# Supplementary Note: A Nanobody Interface on a Thioredoxin-like Domain from Sphingobacterium

## The starting design and the surface it meets

The target is a thioredoxin-like fold domain-containing protein from Sphingobacterium, and the sequence used here may be one domain of it.

Target sequence: MVFSESLPRKGEIMLVFYDPGCSHCQELAQEISTNLNKFTDTSIYFICMQDKAHIKGFINMFGKSLSGQPNVSFWRDPGTEFFEKFLPDNYPATYFYDAASRTLIRSLQGESTISAMF

The binder is a nanobody, a single antibody domain that meets its target mainly through three loops, CDR1 to CDR3.

Starting binder sequence: QVKLEESGGGLVQAGGSLRLSCAASERLDDNYAFAWFRQAPGAEREFVAVIGWVVGITYYADSVKGRFTISRDNAKVTVYLQMNNLKREDTAVYFCAVDEFDIITTSDSDYDYWGQGTQVTVSS

A model of the two together, with the target as the first chain:
């Protein structure tokens, strides 16, 4: 996997591949929203193939407190940047990297709780 | 309604540099993403760079990585594109665009407001 130079070099990087209509994805977003204090050293990237309107709906319904957080960003990838390299099969697909070394620490698929991530 | 005005384009020799500016007509909320796109004659508009609200979040097209730098000045409500080591293939009209929802995206259809463009021409 090739990392962008714009990604942070400290803490952890958490990539979350999701689909707005997926109930486990909705649950995970709510879990992260209510536990943001556990992610202060983590840069969280929500990555979706669906259009902007679906992403807006997802944020408004399940992730309101995530919008505007300095360590959380929302990305739309129509499939050419991240999805074709990671090829996630089961949503949400979460990948944790050490930011300094850029190495994968762990990955989870289908997991909607944060307790499995620590 | 946000209006965007690009400036800084012009004629430059290959290997040279230009800095593009894009000024917004009014203050924007902190949740806006700014992007640069370009369109060469006879080609489709293509993504160049994007900068989000979150500090340090930038993304670049592979063709410009290491040569172009996007930045923003929130006090002036202005985004910049520093273009170094310019090549003939960088010749295009460069457009500034804004997404009101701060979604980082390379798709031009996701941007709500657009400037009129500024011409960059790289010679010899």
């Amino acid at each position: 996997m090739v990392f962008s130079e714009s990604l942070p070099r400290k803490g952890e990087i958490m990539l979350v591949f999701y689909d707005p209509g997926c109930s486990h994805c909705q649950e995970l977003a709510q879990e992260i929203s209510t536990n943001l204090n556990k992610f202060t050293d983590t840069s969280i990237y929500f990555i979706c193939m669906q259009d902007k309107a679906h992403i807006k709906g997802f944020i408004n319904m399940f992730g309101k407190s995530l919008s505007g957080q300095p360590n959380v960003s929302f990305w739309r990838d129509p499939g050419t940047e991240f999805f074709e390299k990671f090829l996630p099969d089961n949503y949400p697909a979460t990948y944790f990297y050490d930011a300094a070394s850029r190495t994968l620490i762990r990955s989870l698929q289908g997991e909607s709780t944060i307790s499995a991530m620590f | 309604q946000v209006k965007l005005e690009e400036s800084g384009g012009g004629l430059v020799q290959a290997g040279g540099s230009l800095r593009l500016s894009c000024a917004a007509s009014e203050r924007l909320d902190d949740n806006y993403a700014f992007a640069w796109f370009r369109q060469a004659p006879g080609a489709e508009r293509e993504f160049v760079a994007v900068i989000g609200w979150v500090v340090g979040i930038t993304y670049y097209a592979d063709s410009v990585k290491g040569r172009f730098t996007i930045s923003r000045d929130n006090a002036k409500v202005t985004v910049y594109l520093q273009m170094n080591n310019l090549k003939r293939e960088d010749t295009a009209v460069y457009f500034c665009a804004v997404d009101e929802f701060d979604i980082i995206t390379t798709s031009d259809s996701d941007y709500d407001y657009w400037g009129q463009g500024t011409q960059v021409t790289v010679s010899s």

Residues are numbered sequentially along each chain shown, not by an antibody scheme. Both the structures and the outcomes below are computed, not measured, and whether any of these designs binds in reality is unknown.

In the starting model, CDR3 lies between a target helix (Lys52, Ile55, Lys56, Ile59) and a target strand (Val72 to Arg76). Binder Ile104 pairs backbone to backbone with target Phe74 and Arg76 and packs against Trp75. Binder Phe101 and Ile103 cover the helix. Three binder acids face target bases: Asp99 and Asp112 form salt bridges with Lys52, and Asp110 forms one with Arg76. CDR2 reaches the target's loops, with Val54 on Pro70, Thr58 bonded through its backbone to Ser6, and Tyr59 lying on Ser4 and Trp75 while hydrogen bonding to Glu81. Ile57 rests on Tyr45.

Each step below applies one or more mutations to the running best, which changes only when a step improves on it.

## The Pro70 loop and the Lys52 helix

Step 1 is V54L+F101L, one mutation in CDR2 and one in CDR3. Once V54L+F101L is introduced, the binder becomes a weaker binder, by prediction, and the starting design remains the running best. Leu54 stays on target Pro70, as Val54 did. Leu101 keeps Lys56 but exchanges Ile59 for Lys52, and the whole binder shifts in the model. These contacts alone do not explain the loss.

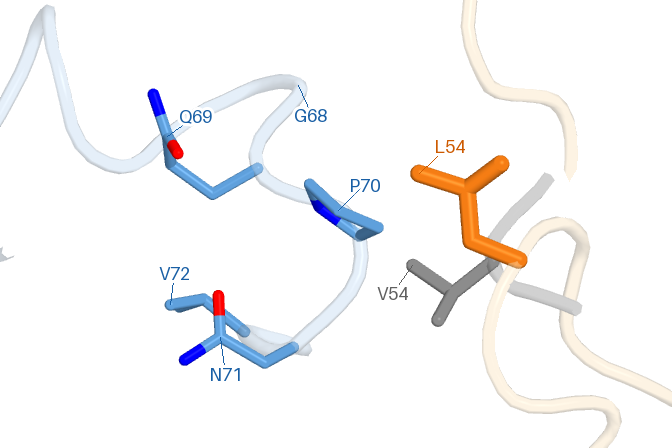
V54L beside target Gly68, Gln69 and Pro70, with the old side chain in gray, the new one in orange and the target's residues in blue. Here and below, any dashes link polar atoms that lie close in one sampled model; a bond that most other predictions lack is treated as absent in the text.

Step 2 is G56A+Y59D+I103M+D112E, two mutations in CDR2 and two in CDR3. On this prediction, the set would make binding weaker, so the running best stands. Met103 touches more of the target than Ile103, adding Trp75 and Arg76 to Lys52 and Ile55. Against that, Asp59 keeps only Trp75, losing Ser4 and the hydrogen bond to Glu81, and Ala56 gains nothing lasting. Glu112 no longer reaches Lys52, and losing that pairing of opposite charges probably contributes.

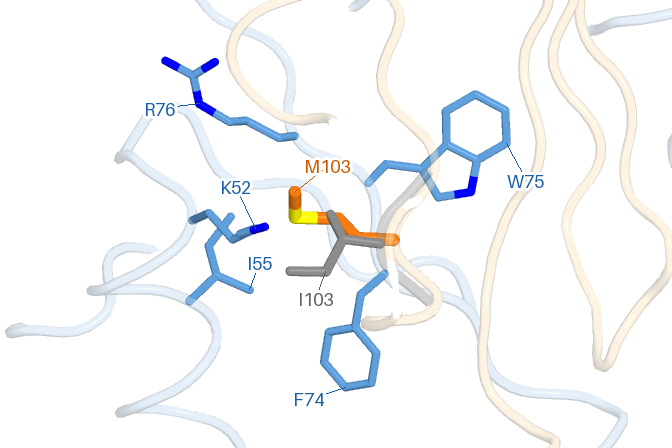
I103M beside target Lys52, Ile55, Phe74, Trp75 and Arg76.

Step 3 is D110R+D112E, both in CDR3. It renders the binder far less potent at binding the target, according to the model, and is not carried forward. In the running best, Asp110 bridges to Arg76 and its backbone bonds to Lys52, while Asp112 also pairs with Lys52. The variant cannot be placed reliably, so its contacts are unknown. A likely reason is repulsion, since Arg110 brings positive charge to a site already lined by Lys52 and Arg76.

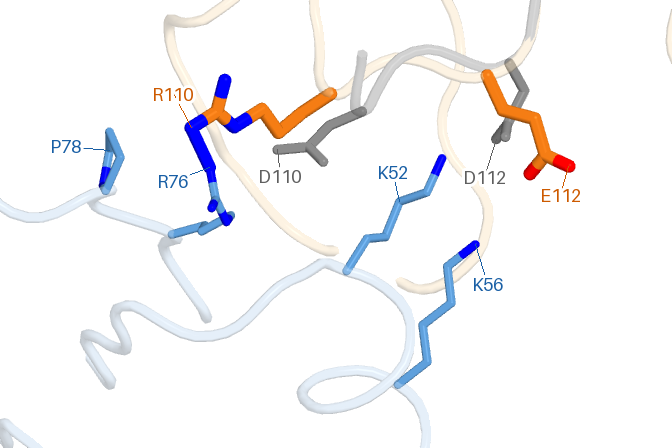
D110R and D112E beside target Lys52, Lys56 and Arg76.

## The helix face around Ile55 and Lys56

Step 4 is T58S+Y59D+F101V+I103L, split between CDR2 and CDR3. Once these four are introduced, the binder becomes neither a tighter nor a weaker binder, on the computed ranking, and the running best is kept. Ser58 loses the backbone bond to Ser6, and Asp59 again gives up Ser4 and Glu81. Val101 covers Lys52 and Lys56 instead of Lys56 and Ile59. Leu103 keeps Lys52 and Ile55 and adds Phe74, Trp75 and Arg76. That wider apolar contact may offset what CDR2 loses.

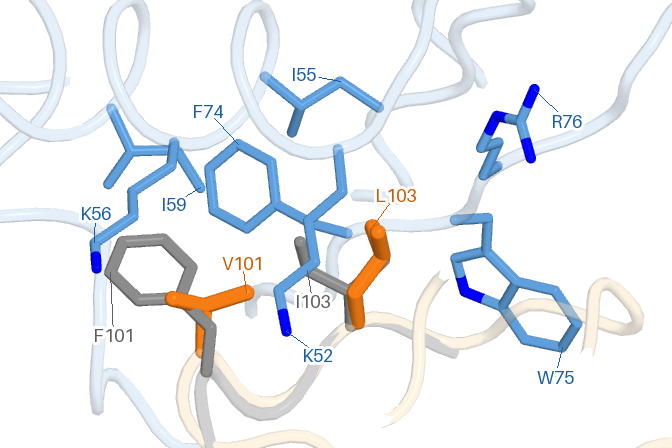
I103L and F101V beside target Lys52, Ile55, Lys56, Phe74 and Trp75.

Step 5 is G56E+I57V+F101K+I103R, again across CDR2 and CDR3. On this prediction, the set would make binding much weaker, and the running best is unchanged. Phe101 and Ile103 had covered Lys52, Ile55, Lys56 and Ile59, while Ile57 sat on Tyr45 and Gly56 grazed Ser6. No trustworthy arrangement emerges for the variant. Lys101 and Arg103 would set positive charge against the helix's own lysines, which plausibly hurts, though the CDR2 changes are not separated out.

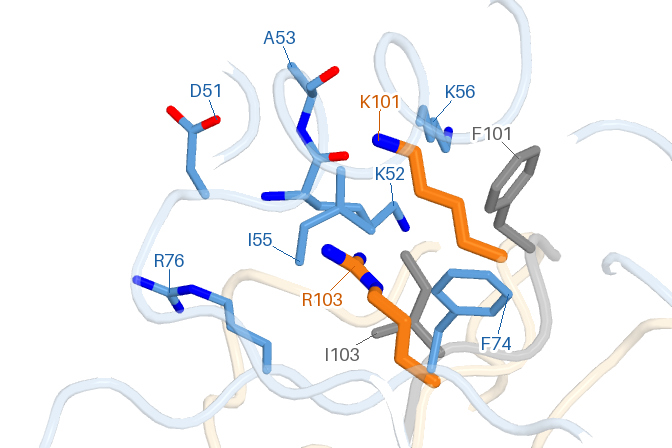
I103R and F101K beside target Lys52, Ile55, Lys56 and Phe74, with the variant laid onto the earlier design's pose.

Step 6 is F101W+S109E, both in CDR3. It renders the binder more potent at binding the target, the model predicts, and becomes the new running best. Trp101 lies on Lys52, Lys56 and Asn60, where Phe101 had Lys56 and Ile59. Ser109 had no lasting partner, whereas Glu109 forms a salt bridge with Arg76. The new pairing of opposite charges is a reasonable source of the gain, but the larger ring arrives with it and the two are not tested apart.

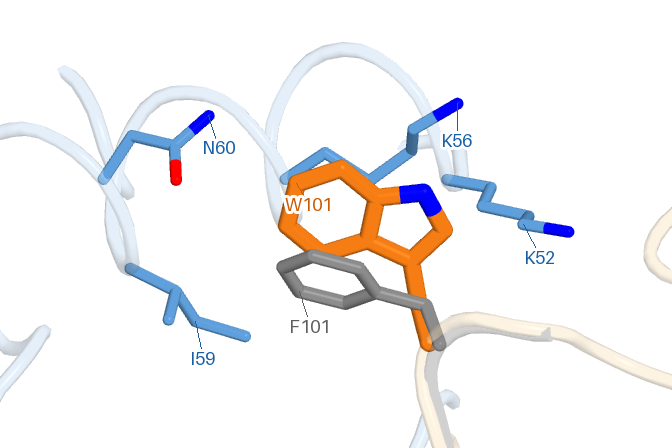
F101W beside target Lys52, Lys56, Ile59 and Asn60.

## The Trp75 strand and its edges

Step 7 is Y59I+D102W, one mutation in CDR2 and one in CDR3. Once Y59I+D102W is introduced, the binder becomes a much weaker binder, by prediction, so the step 6 design stays the running best. Tyr59 had packed on Trp75 and hydrogen bonded to Glu81, while Asp102 only brushed Phe74. The new contacts cannot be read with confidence. Ile59 has no polar group to offer Glu81, which may be part of the cause; the effect of Trp102 is unresolved.

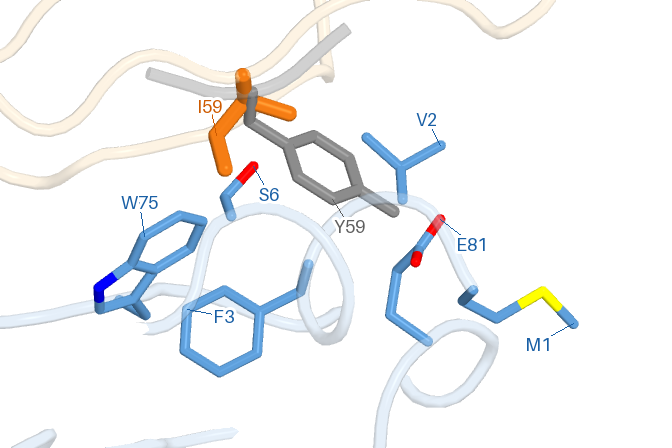
Y59I beside target Ser6, Trp75 and Glu81.

Step 8 is I103D+T105I, both in CDR3. On this prediction, the pair would make binding much weaker, and it is set aside. Ile103 had packed on Lys52 and Ile55, and Thr105 had only slight contact with Arg76. The model settles on no dependable placement for either replacement. A charged Asp103 probably suits the greasy side chain of Ile55 poorly, even with Lys52 nearby. Nothing here shows what Ile105 does by itself.

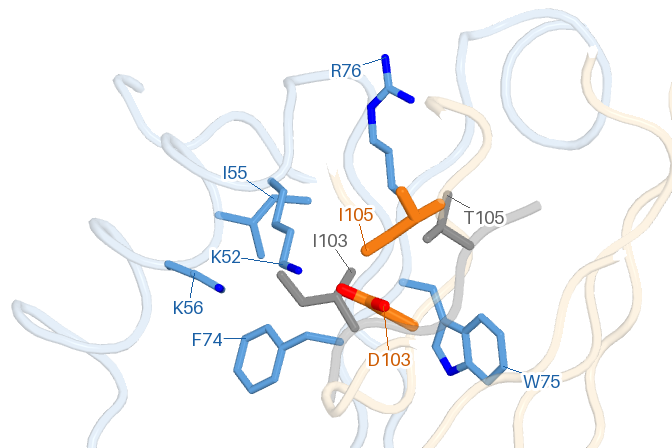
I103D and T105I beside target Lys52, Ile55, Phe74, Trp75 and Arg76.

Step 9 is N31H+Y59S+I104F+D112G, touching all three loops. It renders the binder less potent at binding the target, in the computed ranking, and the running best holds. Phe104 keeps the backbone pairing with Phe74 and Arg76, stays on Trp75 and adds Ser73. His31 still skims Ser67 and Gly68. Ser59 loses Glu81, and Gly112 loses Lys52. The binder shifts, giving Val50 contact with Trp75, Val55 with Pro70 and Asp62 with Met1, while Val54 leaves Pro70. Removing the acid opposite Lys52 likely costs more than these contacts return.

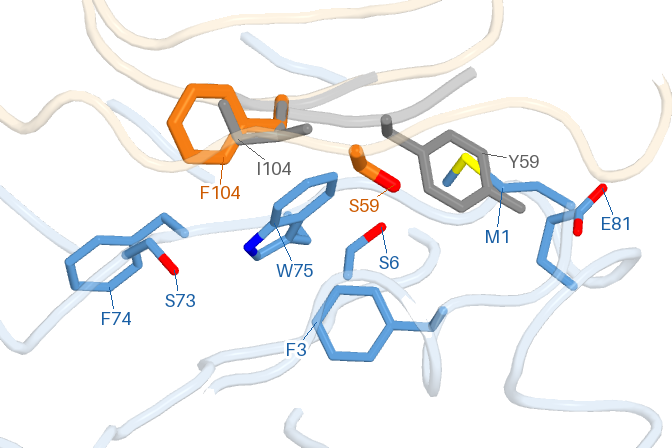
I104F and Y59S beside target Ser6, Ser73, Phe74, Trp75 and Glu81.

Step 10 is D102N+I103V, neighbors in CDR3. Once D102N+I103V is introduced, the binder becomes a weaker binder, on the model's estimate, and the running best does not change. Asn102 brushes Phe74 much as Asp102 did. Val103 keeps Ile55 and picks up Phe74 but loses Lys52. Asp99 now packs on Lys52, and Ser107 hydrogen bonds to Arg76. The shorter Val103 perhaps reaches the helix less well than Ile103.

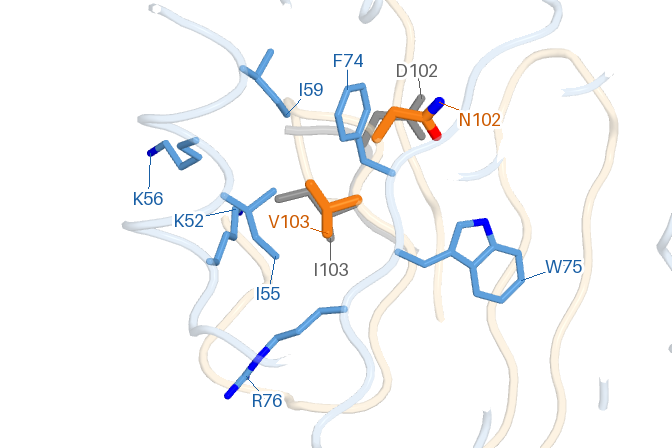
I103V and D102N beside target Lys52, Ile55, Phe74, Trp75 and Arg76.

Step 11 is D99E+D102Y+I104W+T106R, all in CDR3. On this prediction, the set would make binding much weaker, and it is not kept. Asp99 had bridged to Lys52, and Ile104 had paired with the strand while packing on Trp75. Asp102 touched Phe74 lightly, and Thr106 had no steady partner. The variant's placement is too uncertain to interpret. Trp104 may simply be too bulky beside the strand, but four changes arrive together.

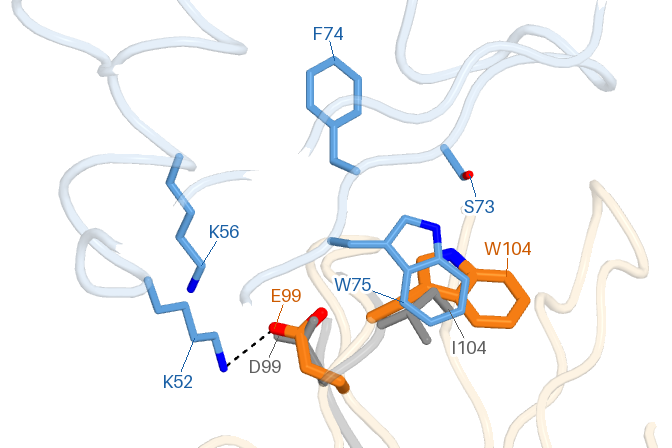
I104W and D99E beside target Lys52, Ser73, Phe74 and Trp75.

## The lysine pair, Lys52 and Lys56

Step 12 is I57Y+W101E, one mutation in CDR2 and one in CDR3. It renders the binder far less potent at binding the target, by prediction, and the step 6 design remains the running best. Tyr57 stays on Tyr45 and adds Ser73 and Trp75. Glu101 keeps only Lys56, losing Lys52 and Asn60, and no salt bridge appears in the model. Giving up a broad apolar side chain here is the likelier cost, since the CDR2 contacts grow.

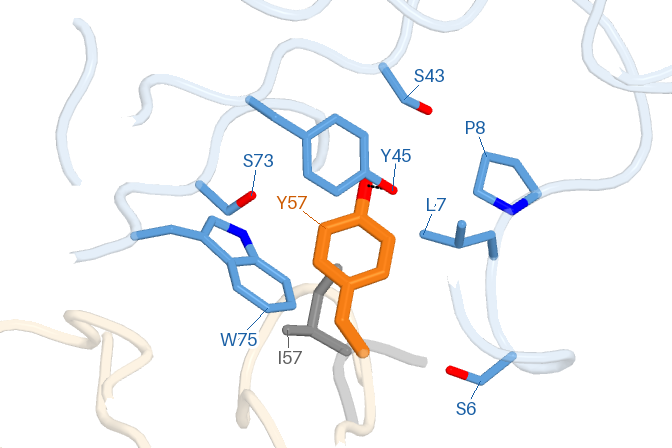
I57Y beside target Tyr45, Ser73 and Trp75.

Step 13 is D99N+E100D+W101V+I103L, a run of CDR3 mutations. Once these four are introduced, the binder becomes a much tighter binder, the model predicts, and this is the new running best. Asn99 replaces a salt bridge to Lys52 with a hydrogen bond and packing. Asp100 bridges to Lys52 and Lys56, where Glu100 had no steady contact. Val101 keeps both lysines but not Asn60. Leu103 again spreads over Lys52, Ile55, Phe74, Trp75 and Arg76. Elsewhere, Asn31 hydrogen bonds to Ser67, and Val55 replaces Val54 on Pro70. The added charge pairing may help, but no single mutation can be credited.

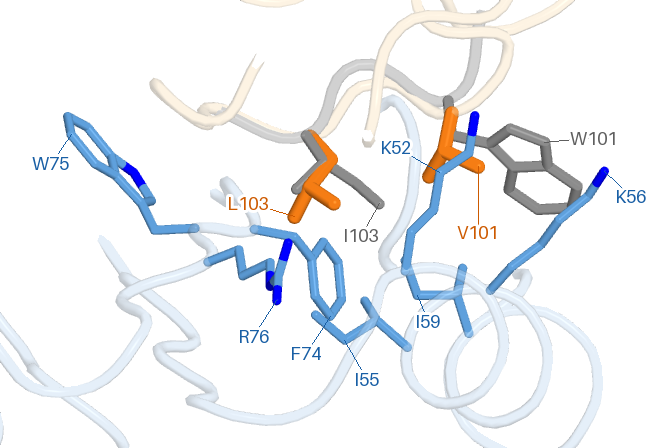
I103L and W101V beside target Lys52, Ile55, Lys56, Phe74 and Trp75.

## The Gly68 loop and the Arg76 end of the strand

Step 14 is V54P+Y59E+T105G+D110E, across CDR2 and CDR3. On this prediction, the set would make binding much weaker, so the step 13 design stays. Glu59 still packs on Trp75 and gains a hydrogen bond to Ser6. Glu110 keeps its backbone bond to Lys52 and its salt bridge to Arg76, but no longer packs on Lys52. Pro54 and Gly105 lose their slight contacts with Gly68 and Arg76. Glu109 also loses its bridge to Arg76, a plausible part of the cost, though the contacts hardly explain so large a drop.

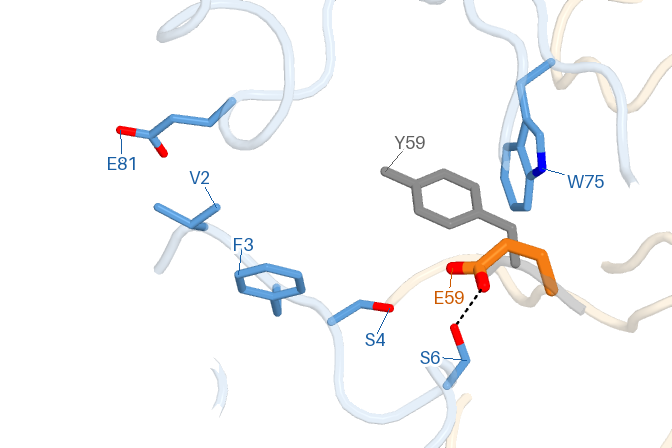
Y59E beside target Ser4, Ser6, Trp75 and Glu81.

Step 15 is G52L+V54A, both in CDR2. It renders the binder neither more nor less potent at binding the target, by prediction, and the running best is retained. Leu52 gains only a light touch on Ser73, and Ala54 loses the light touch Val54 had on Gly68. Ile57 leaves Trp75, and Leu103 leaves Lys52. Why those losses cost nothing is not clear from the contacts.

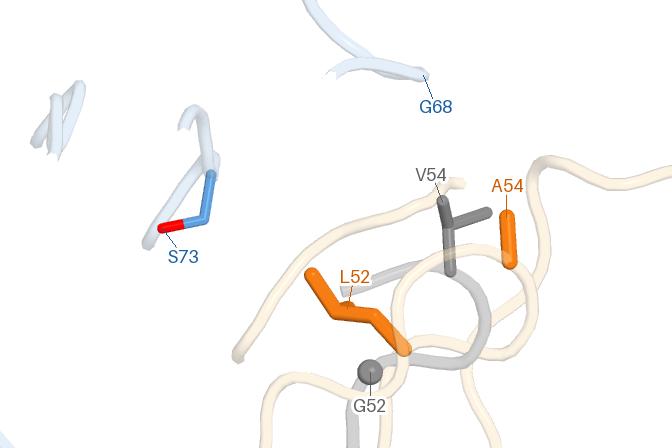
V54A and G52L beside target Gly68 and Ser73.

Step 16 is N99Y+L103F+I104R+D112G, all in CDR3. Once these four are introduced, the binder becomes a much weaker binder, according to the prediction, and they are dropped. The running best has Asn99 and Asp112 on Lys52, Leu103 across helix and strand, and Ile104 on Trp75. The replacements have no reliably modelled contacts. Arg104 beside Arg76, with Asp112 gone, leaves the charges less well matched, which probably contributes.

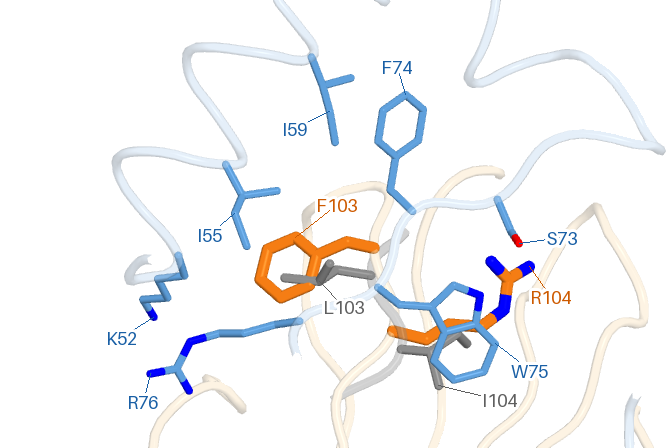
L103F and I104R beside target Lys52, Ile55, Phe74, Trp75 and Arg76.

Step 17 is L28P+F34M+V54A+T58G, split between CDR1 and CDR2. On this prediction, the set would make binding stronger, and it becomes the new running best. Positions 28 and 34 touch nothing on the target before or after. Ala54 now packs on Gly68, joined by Trp53, and the backbone of Gly58 bonds to Ser6. Ile57 moves from Trp75 to Ser6, and Val55 leaves Pro70. Smaller side chains may let CDR2 settle closer, but V54A brought no gain alongside G52L, so the credit stays shared.

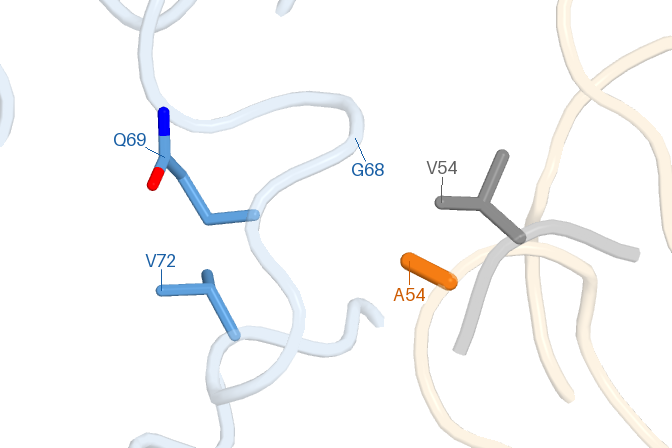
V54A beside target Gly68, Gln69 and Val72.

Step 18 is N31R+Y59N+L103V+D110H, spread over all three loops. It renders the binder far less potent at binding the target, in the model's ranking, and the step 17 design is kept. Arg31 packs on Gly68, but Asn59 loses Glu81, and Val103 loses Lys52. His110 keeps its backbone bond to Lys52 and touches Asp51, yet its salt bridge to Arg76 is gone. The binder shifts: Trp53 and Ala54 leave Gly68, and Ile57 trades Ser6 for Ser73. New hydrogen bonds join Thr106 to Glu81 and Ser107 to Arg76. Losing the acid opposite Arg76 is a likely contributor.

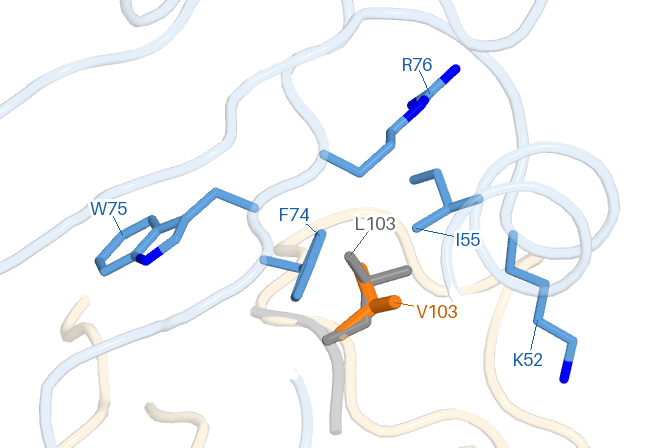
L103V beside target Lys52, Ile55, Phe74, Trp75 and Arg76.

## What this target wants from a binder

The step 17 design is the overall best, and it is predicted to bind far better than the starting design.

Final binder sequence: QVKLEESGGGLVQAGGSLRLSCAASERPDDNYAMAWFRQAPGAEREFVAVIGWAVGIGYYADSVKGRFTISRDNAKVTVYLQMNNLKREDTAVYFCAVNDVDLITTSDEDYDYWGQGTQVTVSS

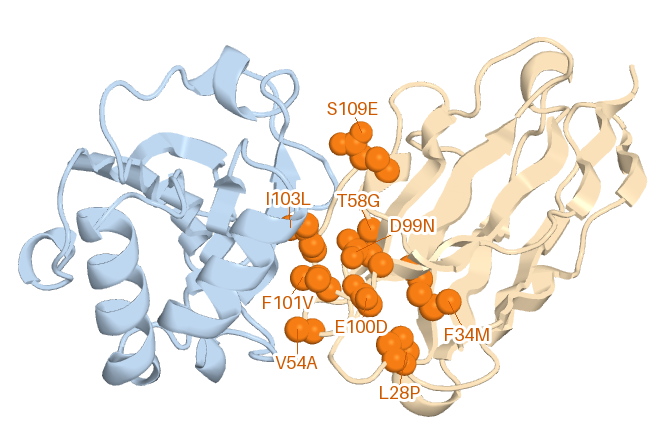
The whole final complex, with the target in pale blue, the binder in pale orange and the side chains that differ from the start as orange spheres.

The predictions favor a CDR3 that matches acids to the target's bases. Asp110 facing Arg76 and Asp112 facing Lys52 are best left as aspartate: every replacement tried, including glutamate, falls in a weaker set. Asp100 and Glu109 add further salt bridges in sets that improve, though neither is tested alone.

Between those acids, the predictions favor apolar side chains. Leucine at 103 spans the helix and Trp75, and it appears in one neutral set and one much improved one; valine, methionine, phenylalanine and charged residues there all fall in weaker sets. Position 101 accepts valine or tryptophan over the lysines, while lysine and glutamate coincide with large losses. Ile104, paired with the strand, has no successful substitute among phenylalanine, tryptophan and arginine.

In CDR2, Tyr59 is worth keeping for its ring on Trp75 and its hydrogen bond to Glu81, since no replacement improves the design, although aspartate is tolerated in one set. Small residues at 54 and 58 suit the Gly68 and Ser6 loops in the best design, with the doubt that they arrive together. What to avoid most is positive charge near Lys52, Lys56 and Arg76, and bulk or charge where CDR3 meets the strand.